Designing a minibinder against a CHRD domain

An arginine stands on a loop at one end of this site, offering a positive charge beside a surface rich in alanine, valine and proline. The target is a CHRD domain-containing protein from Phenylobacterium sp., and the binder is a 74-residue minibinder with two helices. All structures and effects on binding here come from computation, not experiment.

Target sequence: MKMRFAVAAAAAASLLAGQALAADTVLRASLSGAYEKPSRADPRGSGRVKVTIKDEKQVCWDLQTKDLPGATAAHIHRGGPNEAGSVAVALTPPDSNGHSQGCARVTAGVGRDLAADPRGYYVNVHTPAFPAGAIRGQLGN

Starting binder: DDDIEEDLIELKWLMTDLVSTAQFLLLSEQNGILSAAVAAATRKAIALTEKAIPPLIRRILRKMRKKKRKKKKQ

Predicted starting complex, target first:
């Protein structure tokens, strides 16, 4: 009777451990006009984003902006703090409440590279007043 | 000089953003990973970036003419 309970406990632990094997990569950024490279950027707008990378093939985001009227685009770009790089992931633009949330599929290379070196990527948001970029922030853990 | 150079930096950034966003759209479509929501947002972003370029070029040209007149007065 005790041996049967010990065997059942070991099997349950194995199943629970299997369910917990995959961990997502979670990245964050704080966005400000002060981080944009053209000096003409939004002096008042701000933002915060959480980016979750799942299985290197899916990128999910939760972006909240403040004082950023009429946002038209949001992207994850390749590039360090002083660079302008290519679009790695296109996001949906913030809505009238400054919020954007969703998921997009990515190639495994994009997902892997973003997870391996998040400081080489930034998030920005564009508005009609600041079409080159209103606010920007580097991703990190 | 610096004012014109800031506008040229902005123009370079807009041009880079336009090209890389269009490339992202094409490559995502070719890889079969482009959703309707992302496609719609990306096409709108391309259009708005493209719309911002001619006014910036006109501003640069106006500043260049102003600088030329200032040099003639010296």
């Amino acid at each position: 009777m005790k041996m049967r309970f010990a065997v059942a406990a070991a099997a349950a632990a194995s199943l629970l451990a299997g369910q917990a094997l995959a961990a997502d990569t979670v990245l964050r950024a704080s966005l400000s006009g002060a981080y944009e490279k053209p000096s003409r950027a939004d002096p008042r707008g701000s933002g915060r984003v959480k980016v979750t990378i799942k299985d290197e093939k899916q990128v999910c985001w939760d972006l909240q902006t403040k004082d950023l009227p009429g946002a038209t685009a949001a992207h994850i770009h390749r590039g360090g703090p002083n660079e302008a790089g290519s679009v790695a992931v296109a996001l949906t633009p913030p809505d009238s409440n400054g919020h954007s949330q969703g998921c997009a599929r990515v190639t495994a290379g994009v997902g892997r590279d973003l997870a391996a070196d998040p400081r080489g990527y930034y998030v920005n948001v564009h508005t009609p007043a600041f079409p080159a970029g209103a606010i920007r922030g580097q991703l990190g853990n | 000089d610096d004012d014109i150079e800031e506008d040229l930096i902005e123009l370079k950034w807009l041009m880079t953003d336009l090209v890389s966003t269009a490339q992202f759209l094409l490559l995502s479509e070719q890889n079969g990973i482009l959703s309707a929501a992302v496609a719609a947002a990306t096409r709108k972003a391309i259009a708005l970036t493209e719309k911002a370029i001619p006014p910036l070029i006109r501003r640069i040209l106006r500043k260049m003419r102003k600088k030329k007149r200032k040099k003639k007065k010296q």

At the start, the binder's first helix runs from Glu10, paired with target Arg40, to Phe24, lying on target Val87 through Ala90. Its second helix meets target Thr72 and Pro131. Each variant is built on and compared with the reference, the best design so far.

What does A47K do on the second helix? It is predicted to diminish binding. Neither alanine nor lysine makes steady contact with the target, so the contacts leave this loss unexplained.

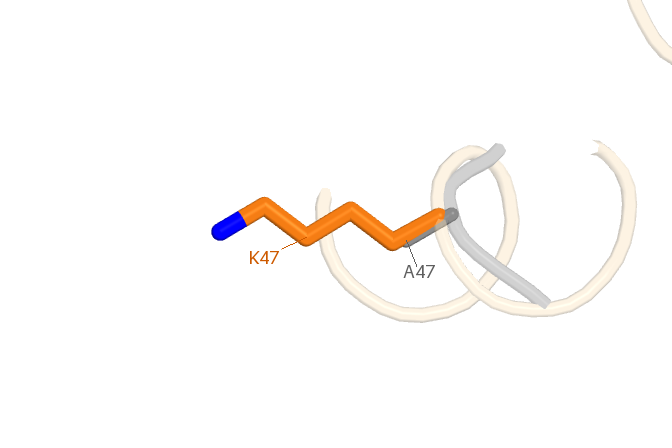
A47K, with the old side chain gray and the new orange; target residues, blue in these close-ups, are too distant to appear. These views use one predicted model apiece and draw its polar contacts as dashes; the discussion ignores those that don't recur across predictions.

How does a larger ring fare, with F24W on the first helix? This variant is less likely to bind, by the model. Tryptophan keeps the packing on target Val87, Val89 and Ala90 and hydrogen-bonds to the backbone of Ala88. Its bulk may fit this stretch less comfortably than phenylalanine does.

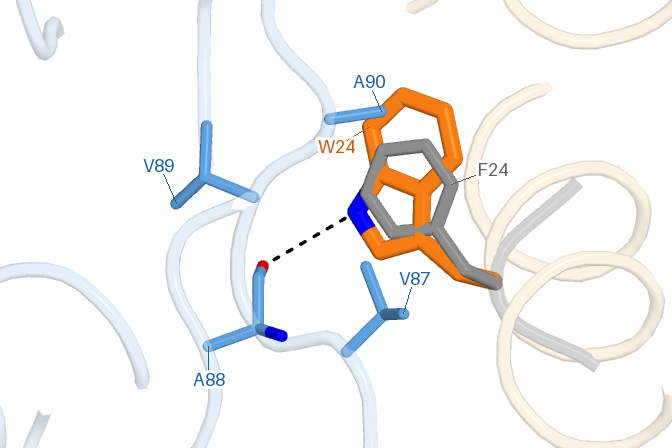
F24W beside target Val87, Ala88, Val89 and Ala90.

What about V38Y on the second helix? Predicted binding falls. Valine only grazes target Ala90 and Ala104, whereas tyrosine packs on Trp61, Thr92 and Ala104 and hydrogen-bonds to the Ala90 backbone. Binder Ser20 gains target Val87, but binder Trp13 loses Glu83 and Phe24 loses Val87, so the ring may win its contacts by shifting the first helix.

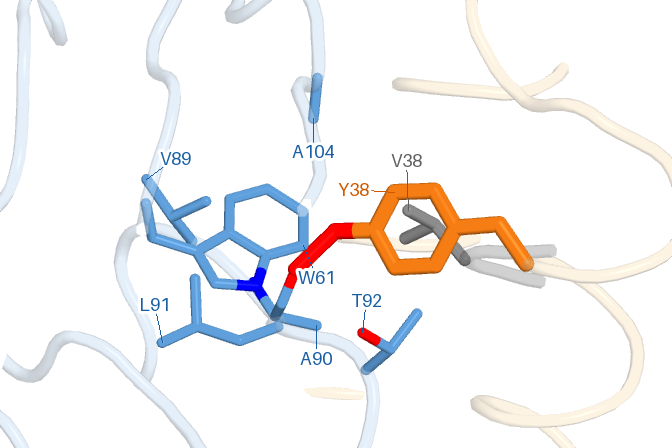
V38Y with target Trp61, Val89, Ala90, Leu91, Thr92 and Ala104.

Does swapping isomers matter, as in L14I on the first helix? The mutation is predicted to diminish binding sharply. Leucine packs on target Pro131 and Ala132; with isoleucine, the model cannot place the binder reliably. Isoleucine is equally hydrophobic but branches nearer the backbone, which suggests that shape matters here.

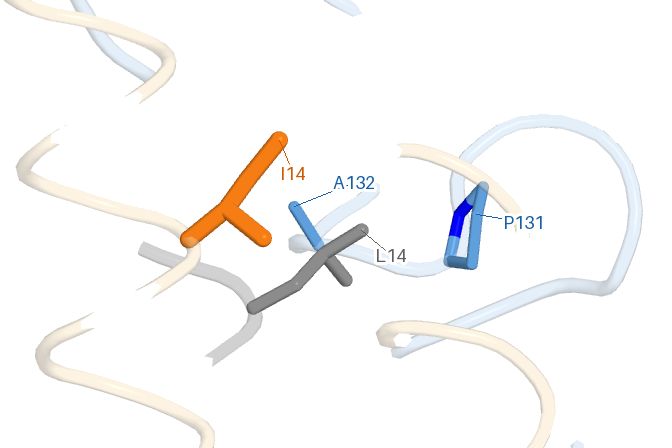
L14I next to target Pro131 and Ala132.

What happens with E6D/L14P/F24L, all on the first helix? The variant is far less likely to bind, by the model, and has no dependable pose. The original residues hydrogen-bond to target Ser39, cover Pro131 and Ala132, and lie along Val87 through Ala90, respectively. A helix-breaking proline is a natural suspect, but the mutations are not tested separately.

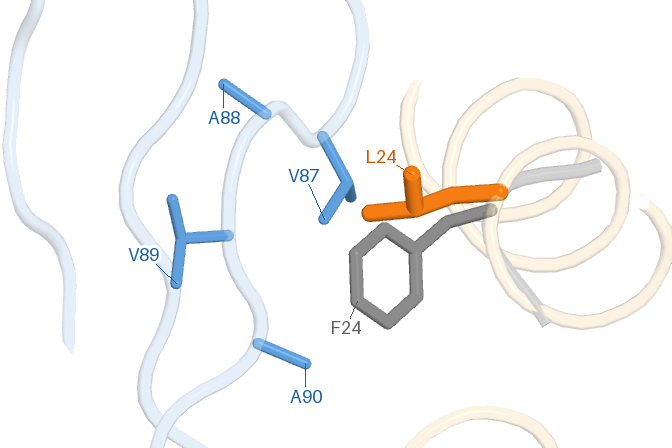
F24L, overlaid on the earlier design's pose, with target Val87 through Ala90.

And an aromatic side chain, with L14Y? Predicted binding drops steeply, and again no trustworthy pose emerges. Since both isoleucine and tyrosine fare badly, target Pro131 and Ala132 seem to call for leucine's particular size and branching.

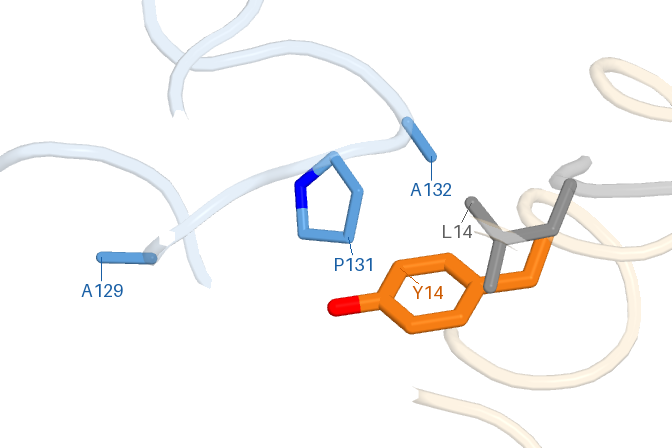
L14Y near target Ala129, Pro131 and Ala132.

What does one hydroxyl change, in F24Y? It is predicted to boost binding, and this variant becomes the reference. Tyrosine keeps all of phenylalanine's packing and adds a hydrogen bond to the backbone of target Ala90, although binder Glu6 loses its bond to the Ser39 backbone. Tryptophan also makes a backbone bond, so the advantage plausibly lies in adding a polar tip while preserving the ring's shape.

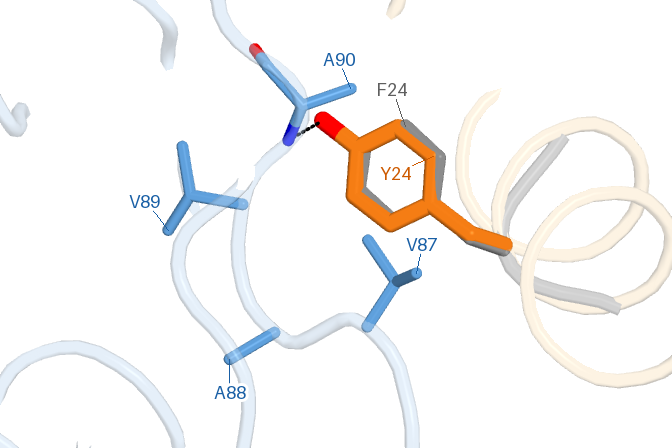
F24Y against target Val87, Ala88, Val89 and Ala90.

How does the first helix take E6A/I9V/W13K? The variant is more likely to bind, by the model, and all three mutations carry forward. Ala6 gives up the hydrogen bond to target Ser39, and Val9 only brushes Pro38, where isoleucine packs. Trp13 rests on target Lys37, Pro38 and Ala84; Lys13 instead forms a salt bridge with Glu36, hydrogen-bonds to the Lys37 and Ala132 backbones, and packs on Lys37, Ala84 and Ala132. An amine on a long stalk suits an acid and backbone carbonyls, though the gain belongs to the trio.

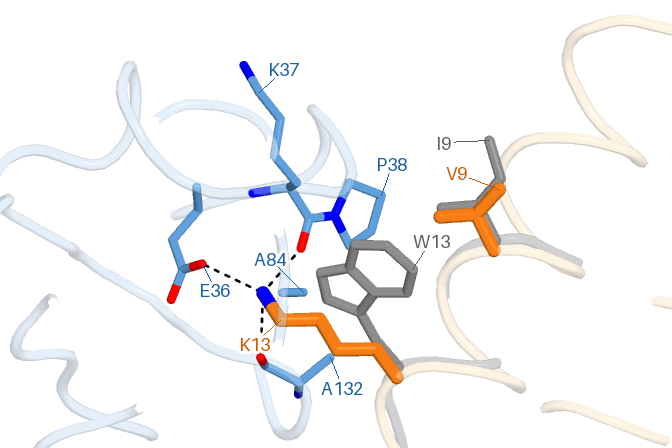
W13K and I9V with target Glu36, Lys37, Pro38, Ala84 and Ala132.

What comes of A45F on the second helix? It is predicted to diminish binding greatly. Alanine lightly touches target Ala73 and His75, and phenylalanine leaves the model without a convincing complex. The gap is probably too narrow for a ring.

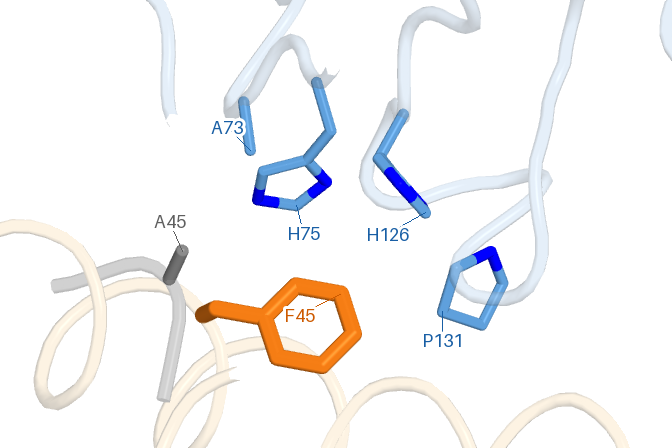
A45F facing target Ala73, His75, His126 and Pro131.

What about D7Y, early in the first helix? By the model, binding becomes far less likely, with no reliable pose. Asp7 has no steady target contact in this reference, so the contacts offer no explanation. Removing an acid near target Arg40 is one possibility.

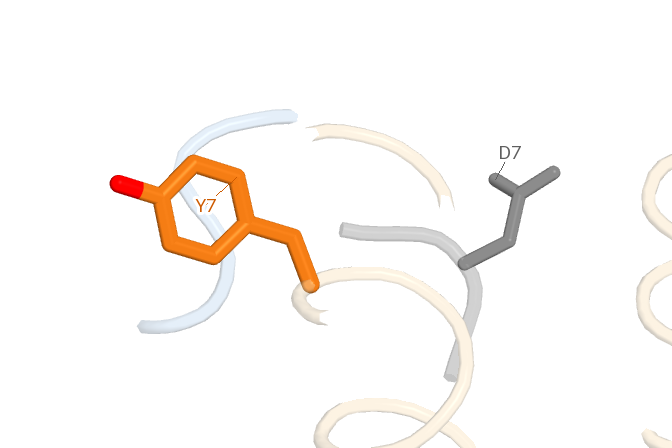
D7Y, overlaid on the earlier design's pose, with no target residue near enough to draw.

Does removing a methyl group register, with T21S on the first helix? It is predicted to boost binding, and Ser21 joins the reference. Both threonine and serine barely reach target His75 and Val87. The changes lie elsewhere: binder Asp3 gains a salt bridge with target Arg40, and binder Ala6 packs on Pro38 and Arg40. The smaller side chain may let the helix settle differently.

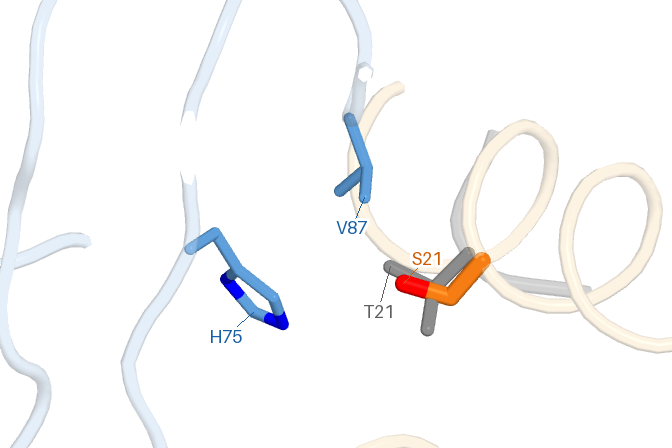
T21S beside target His75 and Val87.

How does A45F behave in this new background? Once more, the predicted loss of binding is large. Alanine now skims target Thr72 and Ala73, and phenylalanine again yields no credible pose, reinforcing the idea that space is tight.

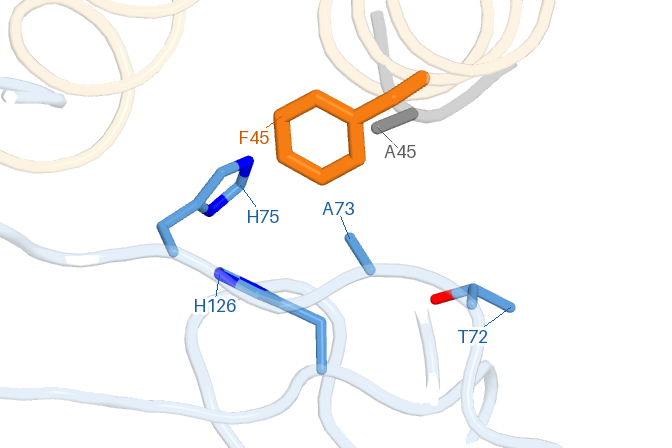
A45F, overlaid on the earlier design's pose, with target Thr72, Ala73, His75 and His126.

What does A37K bring to the second helix? Predicted binding is essentially unchanged, so the reference stays. Lysine packs on target Thr92, which alanine only grazes, while binder Ala6 loses Pro38 and Arg40 and binder Glu10 loses Ala132. These changes may cancel, or may each matter little.

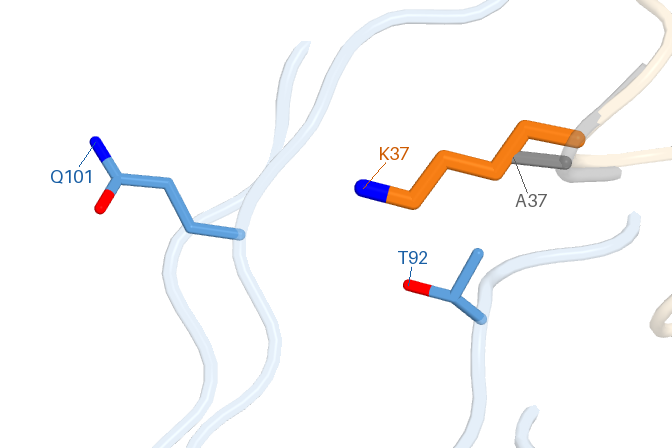
A37K near target Thr92 and Gln101.

What follows from D17L/S21Y/T42A, spanning both helices? Together they are predicted to diminish binding severely. Leu17, like aspartate, makes only glancing contacts around target His77 and His126, and Ala42 loses threonine's faint touch on Ala90. Tyr21 reaches further than serine, hydrogen-bonding to target His75 and packing on it and Ala90, but binder Asp3 and Ala6 lose their contacts. The ring could be propping the helix away, though no single mutation can be blamed.

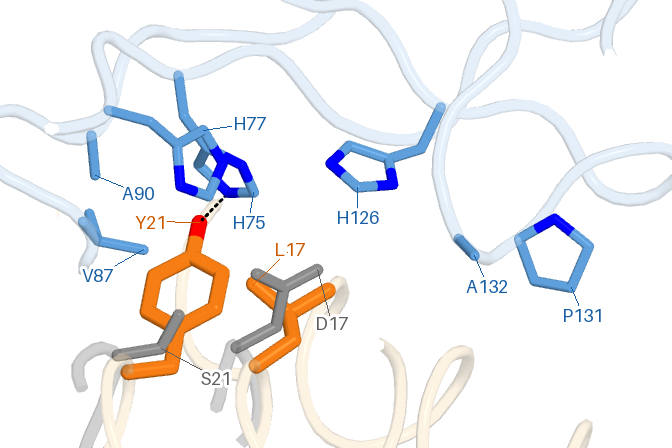
D17L and S21Y with target His75, His77, Val87, Ala90, His126, Pro131 and Ala132.

And S21D/N31Y/L48F? This variant is much less likely to bind, by the model, which finds no settled pose. In the reference, Ser21 brushes target His75 and Val87, Asn31 brushes Thr107, and Leu48 packs on Thr72. A partly buried charge or either new ring could be responsible.

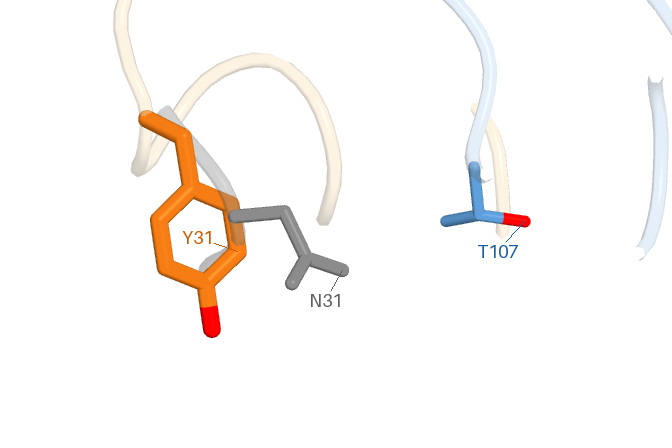
N31Y, overlaid on the earlier design's pose, beside target Thr107.

Does exchanging one base for another matter, with K44R on the second helix? Predicted binding stays about level, and the mutation is not kept. Neither side chain steadily touches the target. The packing of binder Ala6 on target Pro38 and Arg40 disappears, as does that of Glu10 on Ala132, suggesting these contacts carry little weight.

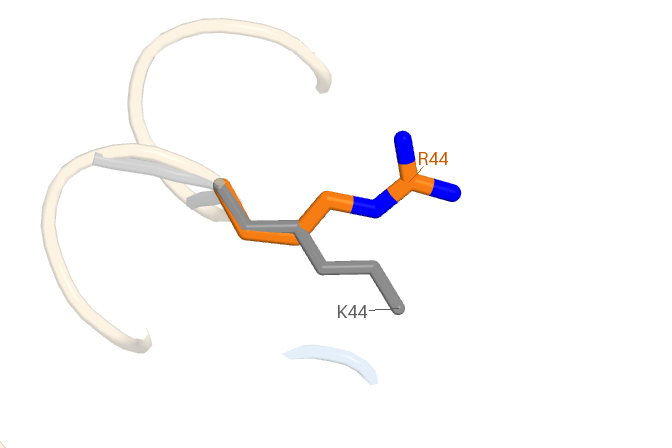
K44R, with no target residue close enough to show.

What about reversing a charge on the first helix, with E5R? The model sees no real difference in binding, and the reference stands. Neither glutamate nor arginine engages the target, which may explain the tolerance. Binder Ala6 again loses its packing, and Lys13 loses its bond to the target Ala132 backbone.

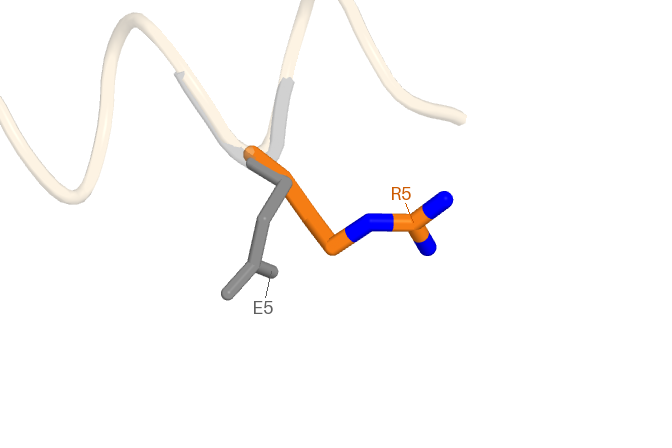
E5R, with no target residue within drawing range.

How does K13H/Y24I/N31Y fare? It is predicted to diminish binding heavily. His13 keeps target Lys37 and Ala84 but loses Ala132 and the Glu36 salt bridge, as might be expected of a shorter, mostly neutral side chain. Ile24 reaches only Val87, where tyrosine covers Ala88 through Ala90, and Tyr31 loses asparagine's light touch on Thr107. Binder Val38 gains target Trp61, while Asp3 and Ala6 lose their contacts. The losses at positions 13 and 24 are plausible causes, but neither is isolated.

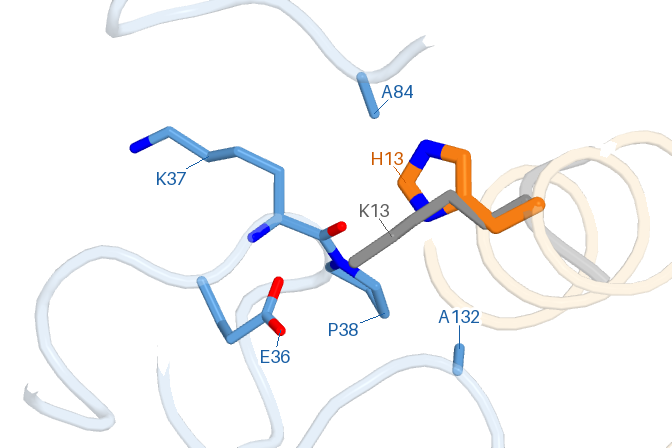
K13H with target Glu36, Lys37, Pro38, Ala84 and Ala132.

The best design overall carries E6A/I9V/W13K/T21S/F24Y and is far more likely to bind than the start, by the model, with a confidently predicted interface.

Final binder: DDDIEADLVELKKLMTDLVSSAQYLLLSEQNGILSAAVAAATRKAIALTEKAIPPLIRRILRKMRKKKRKKKKQ

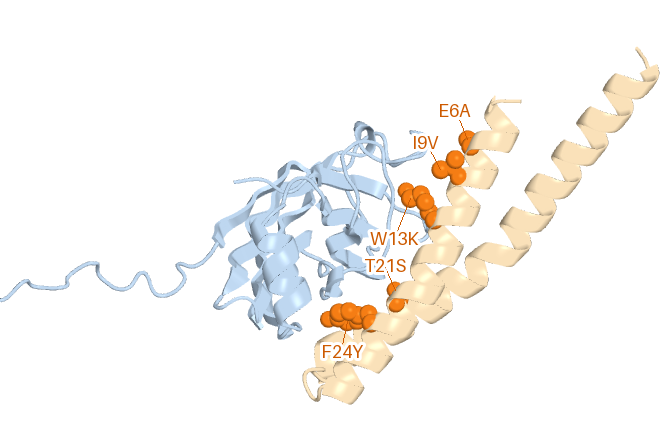
The final complex, with the target pale blue, the binder pale orange and side chains that differ from the start as orange spheres.

So what does this target want? The predictions favor a first helix with leucine at binder position 14, on target Pro131 and Ala132, and tyrosine at 24, along Ala88 through Ala90. Tyrosine's hydrogen bond does not persist in the final model, but its packing does. They also favor lysine at 13 facing target Glu36, tested alongside smaller residues at 6 and 9, and serine at 21. Acids at 3, 7 and 10 all pair with target Arg40 in the final model. Binder Ser20, Ile33 and Leu48 add packing on target Ser86 and Val87, Arg105 and Val106, and Thr72, respectively, though none is tested alone.

The predictions argue against isoleucine or tyrosine at 14, tryptophan at 24, lysine at 47, and the rings tried at 7, 38 and 45. Positions 5, 37 and 44 tolerate the basic residues tried, without benefit. On this surface, the model favors side chains that fit the available space over larger ones that simply add contacts.